Substitutions in a minibinder against CusC

The target is CusC, the outer membrane protein of a copper/silver efflux system in Gammaproteobacteria. The sequence used may be only part of the protein.

Target sequence: MSEAERQNYLATEEAQRAVHILLVSNVAQSYFNQQLAYAQLQIAEETLRNYQQSYAFVEKQLLTGSSNVLALEQARGVIESTRSDIAKRQGELAQANNALQLLLGSYGKLPQAQTVNSDSLQKR

Starting binder, 63 residues: SVSPKFFREFKDIINDIFSALKDAGVTDEELEVVKAKIVQFIRERNPEATDEEIEELFAEALA

Modelled complex:
Amino acid sequence: MSEAERQNYLATEEAQRAVHILLVSNVAQSYFNQQLAYAQLQIAEETLRNYQQSYAFVEKQLLTGSSNVLALEQARGVIESTRSDIAKRQGELAQANNALQLLLGSYGKLPQAQTVNSDSLQKR
Amino acid sequence: SVSPKFFREFKDIINDIFSALKDAGVTDEELEVVKAKIVQFIRERNPEATDEEIEELFAEALA
Repeated sequence: MSEAERQNYLATEEAQRAVHILLVSNVAQSYFNQQLAYAQLQIAEETLRNYQQSYAFVEKQLLTGSSNVLALEQARGVIESTRSDIAKRQGELAQANNALQLLLGSYGKLPQAQTVNSDSLQKR
Repeated sequence: SVSPKFFREFKDIINDIFSALKDAGVTDEELEVVKAKIVQFIRERNPEATDEEIEELFAEALA
């Protein structure tokens, strides 16, 4: 192998590897975003359940004369704010899912991302 | 600083990603490129994260 042929081979291999790791890094970041969006949605849903319990408590206090309509409306307000946040989080999760699916389709036959998802979502 | 619940979630996700990448034959040098991409994403959405917290997120994954 001539020196010129060796240098050209090494440069081509490095270029292909650099493109590969860039694509892998984009998939990894997109997967991280998807998982984080899912976790944030779960937290918002738990928060809603907690506020719904608080609302039910204030509602009982109103019925017994231990509270007032202002307290009830404040409790309703945080529920509605939380419902709005959940809708935002659902949209963000849908966007993250679409972005990951687009990247996986662009990769074609790169099975490692699909294998990770299949293992995590094992059917029964 | 990052809340303990988000910190654990970030760390668990990172460990899963890097475990899969190592199994696929990604080298330690190439894992640093992946780390840099994820760190950029984390800092953009969590400006309160300290450098120490960010390094700790990857400590197990890169060990």

The site is largely helical. Target Y31, F32 and L36 form a nonpolar middle, with R17, I21, S25 and Q29 toward one end and A39, Q40 and I43 toward the other. The binder lays its first two helices against this surface.

All structures and outcomes here are predictions from a structural model, unverified by measurement. Each step alters the working design, the best variant so far, and is compared with it.

Step 1. Q: Is E30Y predicted to improve on the starting binder? A: No, it is a setback and is dropped. Binder E30, on helix 2, forms a salt bridge with target R17 and rests against I21. The tyrosine variant cannot be placed reliably on the target, perhaps because a neutral ring cannot replace that charge pairing.

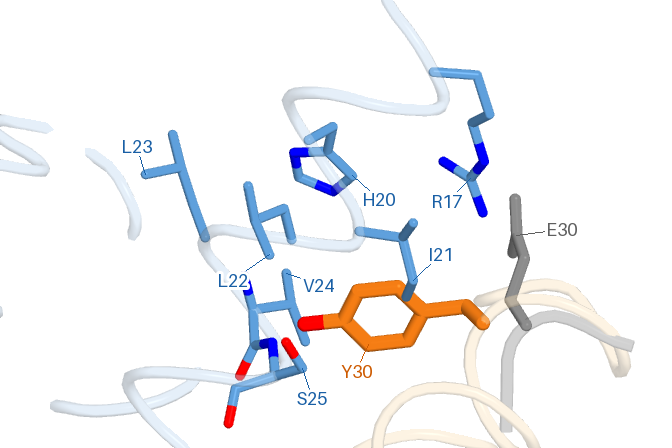
E30Y laid onto the earlier pose near target R17 and I21, with the old side chain gray, the new one orange and target residues blue. The close-ups each come from a single predicted structure, whose polar contacts are dashed; only those that persist from model to model count as bonds in the text.

Step 2. Q: What does F41L do to predicted affinity? A: It reduces it, so F41 stays. This helix 2 ring lies against target Q29, F32 and N33. Leucine is also nonpolar, yet leaves the binding arrangement uncertain, suggesting that greasiness alone is not enough here.

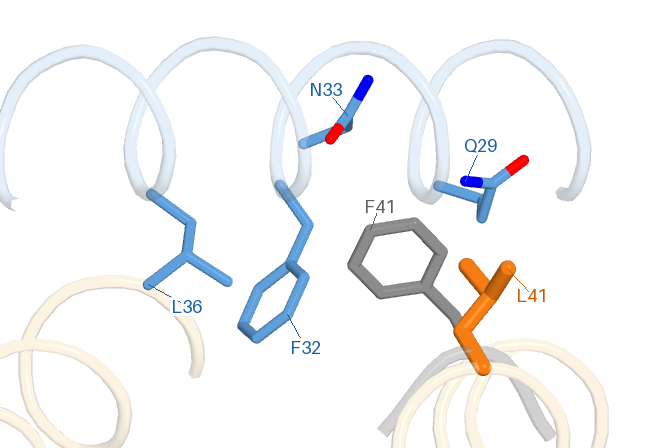
F41L laid onto the earlier pose beside target Q29, F32 and N33.

Step 3. Q: How does K5V rate as a change to binding? A: Neutral, most likely, and it is not kept. Binder K5, on helix 1, leans on target I43, which the shorter valine only grazes. That contact seems to contribute little.

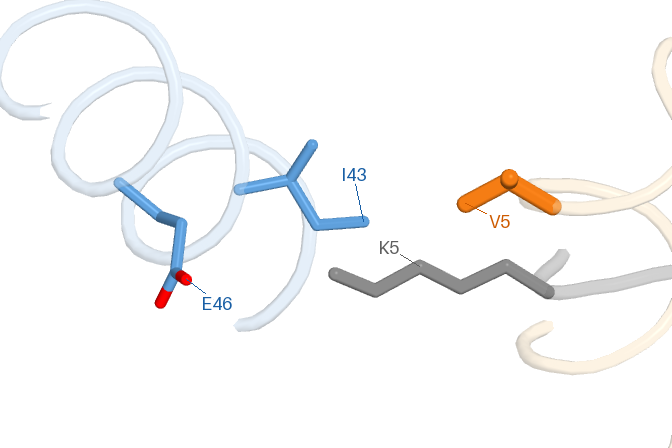
K5V beside target I43 and E46.

Step 4. Q: Is I17M expected to beat the working design? A: No, it does worse and is set aside. Binder I17, on helix 1, sits against target Y31 and F32. Methionine yields no dependable pose, possibly because a flexible chain fits these rings less well than a stiff, branched one.

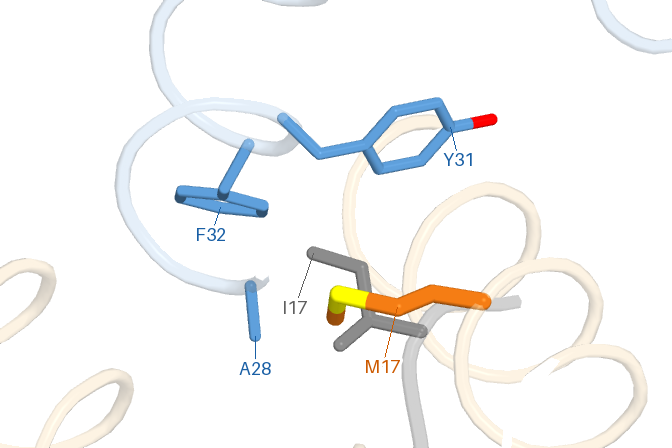
I17M beside target A28, Y31 and F32.

Step 5. Q: What does F41V do to modelled affinity? A: It raises it greatly, and V41 enters the working design. Valine keeps the contacts with target Q29, F32 and N33. Nearby, binder Q40 gains a hydrogen bond to target Q29, while binder R45 gains one to target N33 and meets target L36. A compact side chain may let helix 2 settle closer. Since leucine did worse, shrinking the ring is not sufficient, and valine's shorter, beta-branched shape probably matters.

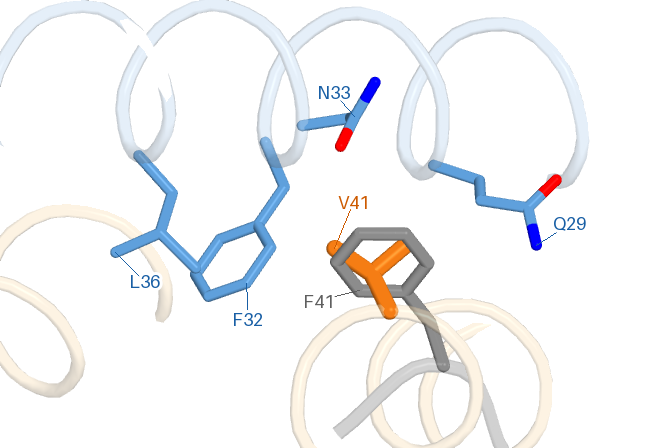
F41V among target Q29, F32, N33 and L36.

Step 6. Q: How does E9K/D12N/R45K rate for binding? A: Probably neutral, and none is carried forward. On helix 1, K9 meets target A39 more fully than E9 did, while position 12 has no lasting contact either way. On helix 2, K45 still touches target L36 but loses arginine's hydrogen bond to target N33 and salt bridge with E92. It also avoids the like charge of target R89, so gains and losses may cancel.

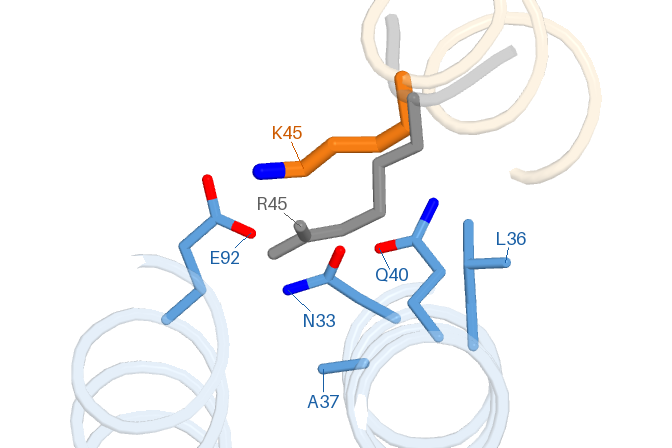
R45K near target N33, L36 and E92.

Step 7. Q: Is V34H a predicted improvement? A: No, it is a large setback, and V34 stays. This helix 2 valine fits against target S25. No convincing complex emerges with histidine, whose larger, polar ring may lack room there.

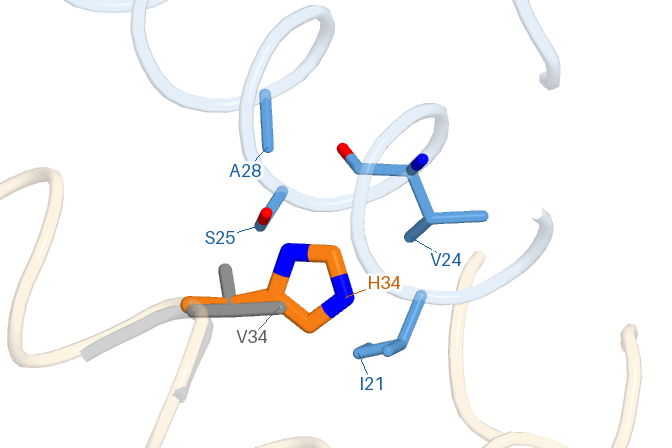
V34H laid onto the earlier pose near target I21, V24, S25 and A28.

Step 8. Q: What happens to computed affinity with V41Q? A: It falls sharply, so valine remains. Binder V41 nestles among target Q29, F32 and N33, whereas the glutamine variant has no clear placement. A longer, polar side chain presumably suits the spot beside target F32 poorly.

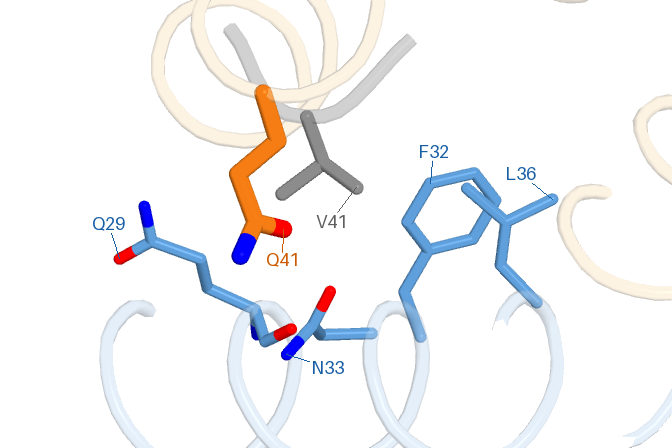
V41Q among target Q29, F32 and N33.

Step 9. Q: How does E30Y rate now that V41 is in place? A: Very harmful, most likely, and it is dropped again. Binder E30 still pairs with target R17 and touches I21, and tyrosine again leaves the pose in doubt. The gain at position 41 apparently does not make this glutamate dispensable.

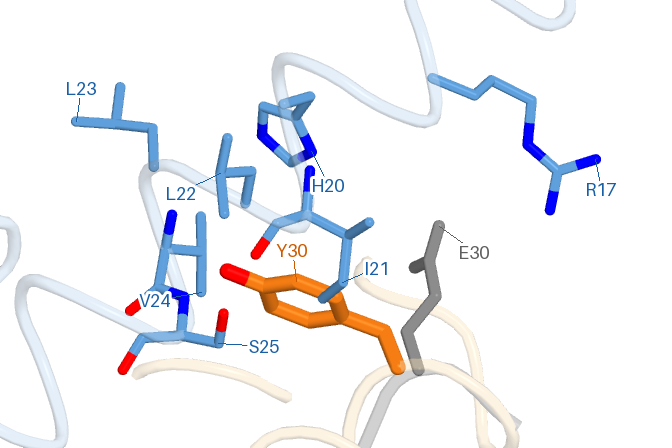
E30Y laid onto the working design's pose near target R17 and I21.

Step 10. Q: Is N46G predicted to outdo the working design? A: No, it fares far worse and is discarded. Binder N46, in the loop after helix 2, only brushes target L36 and Q40, yet the glycine variant cannot be positioned with confidence. These contacts do not explain so large a loss; glycine may loosen the loop.

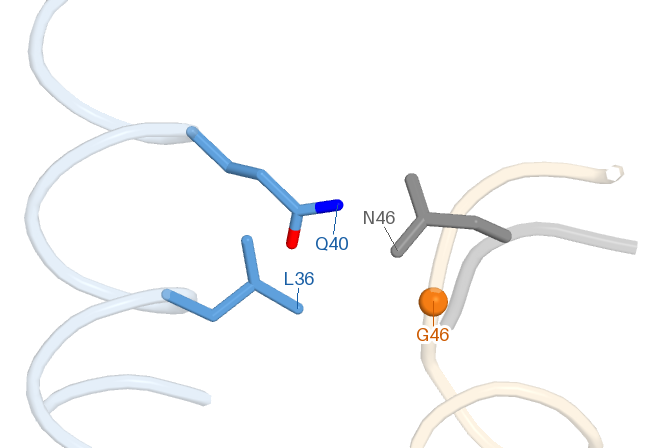
N46G laid onto the earlier pose beside target L36 and Q40.

Step 11. Q: What does F10S do to expected affinity? A: It raises it, and S10 is kept. Binder F10, on helix 1, touched target F32 and L36, while serine holds on to F32 alone. Binder F6 shifts onto target L36, leaving Q40 and I43. The contacts do not clearly explain the gain, though removing a bulky ring may relieve crowding.

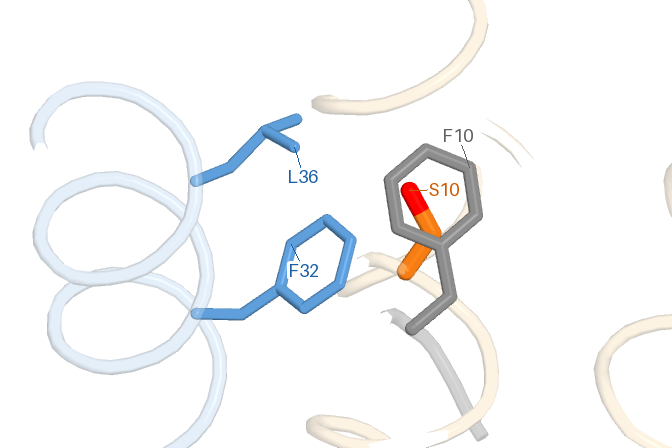
F10S beside target F32 and L36.

Step 12. Q: How does I13V rate as a change to binding? A: Harmful, by the prediction, so I13 stays. Both side chains reach from helix 1 to target F32 and Q35, so no lost partner accounts for the result. Valine, one carbon smaller, may fill the space less snugly.

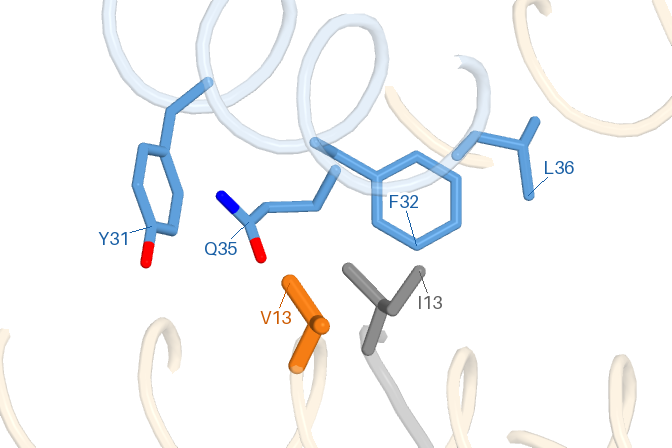
I13V beside target F32 and Q35.

Step 13. Q: Is F6L expected to improve on the working design? A: Yes, and L6 is adopted. On helix 1, F6 lay against only target L36, whereas leucine spans L36, Q40 and I43, suggesting a better fit. Binder D16 also gains a salt bridge with target R124. In exchange, binder S10 eases off target F32, and binder R45 loses its hydrogen bond to target N33.

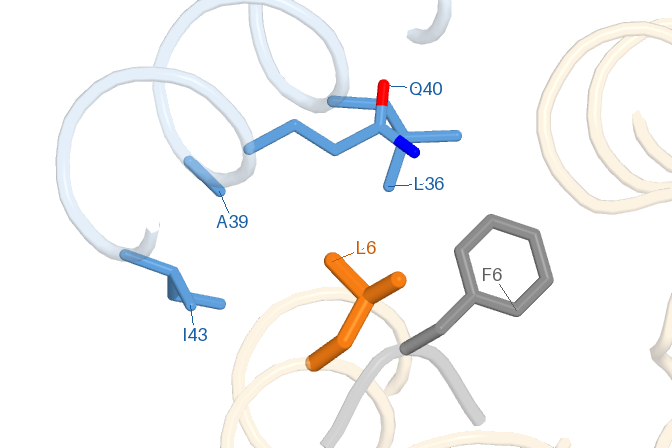
F6L beside target L36, Q40 and I43.

Step 14. Q: What does V33I do to predicted affinity? A: It leaves it about the same, and the working design is unchanged. On helix 2, V33 rests on target I21, while isoleucine skims I21 and S25. Binder R45 trades a hydrogen bond to target Q40 for one to N33, and binder D16 loses its contact and salt bridge with target R124, apparently at little net cost.

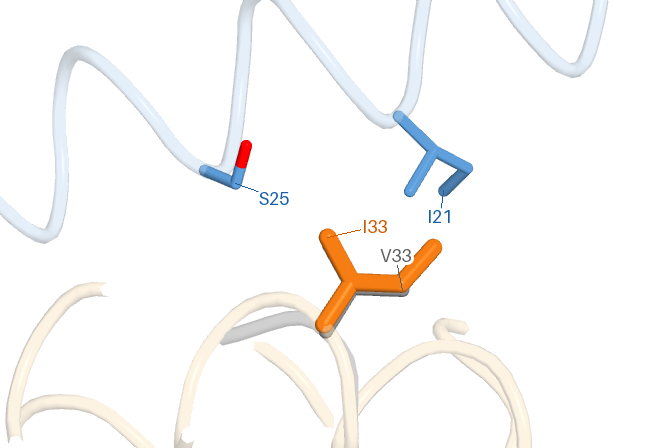
V33I beside target I21 and S25.

Step 15. Q: How does E9K/S10M/V33I rate for binding? A: Beneficial in the model, and all three are kept. Binder K9 adds target I43 to the A39 contact made by E9. Binder M10 settles against target F32 and L36, which serine hardly reached, perhaps filling the space without phenylalanine's rigid bulk. Binder I33 swaps valine's contact with target I21 for light touches on I21, L22 and S25, and binder G25 gains a backbone hydrogen bond to target R17. V33I alone was neutral, but no single substitution can be credited.

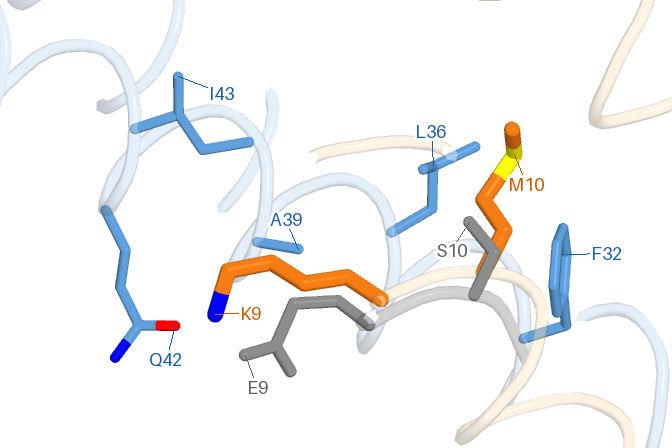
E9K/S10M near target F32, L36, A39 and I43.

Step 16. Q: Is L6R a predicted improvement? A: No, it loses ground, and L6 stays. Arginine gives up leucine's packing against target L36, Q40 and I43 and brings a positive charge near target R89, which probably repels it. Binder K9 also loses target I43, and binder N46 loses a hydrogen bond to target Q40.

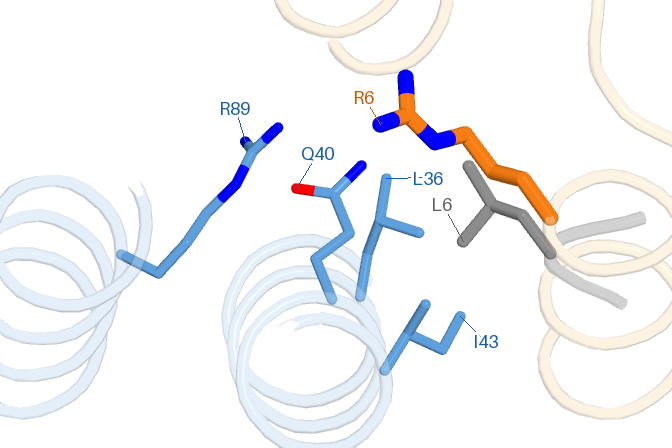
L6R near target L36, Q40, I43 and R89.

The best design comes from step 15 and carries F6L/E9K/F10M/V33I/F41V relative to the start. It is predicted to bind far better than the starting binder, with a confidently modelled interface.

Final sequence: SVSPKLFRKMKDIINDIFSALKDAGVTDEELEIVKAKIVQVIRERNPEATDEEIEELFAEALA

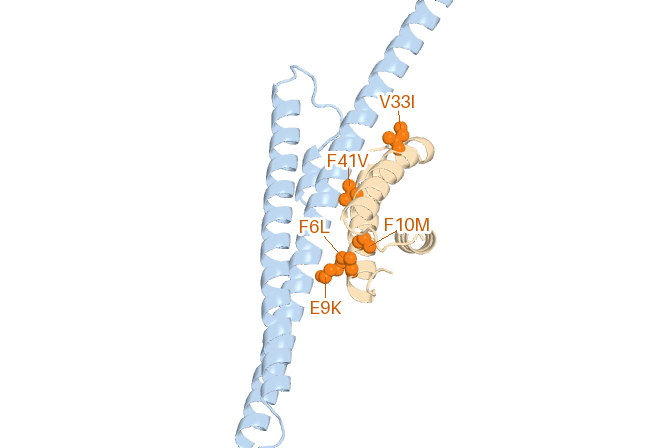
The final complex, with the target pale blue, the binder pale orange and side chains that differ from the start as orange spheres.

What does CusC want from a binder? The predictions favor closely fitted nonpolar side chains around target F32, supplied by binder M10, I13, I14, I17, I38, V41 and I42. Shape appears to matter more than bulk. Valine is preferred at 41, isoleucine at 13 and 17, and leucine at 6, beside target L36 and I43. At 10, serine beats phenylalanine, while methionine is supported only as part of a combination.

Around that core, the predictions favor glutamate at binder position 30, facing target R17, a small valine at 34 and asparagine at 46. Binder K37, Q40 and R45 add polar contacts whose individual worth was not isolated, and positions 5 and 33 tolerate the changes tried. The predictions argue against tyrosine at 30, histidine at 34, glycine at 46, a positive charge at 6, trimming I13, methionine at 17, and phenylalanine, leucine or glutamine at 41.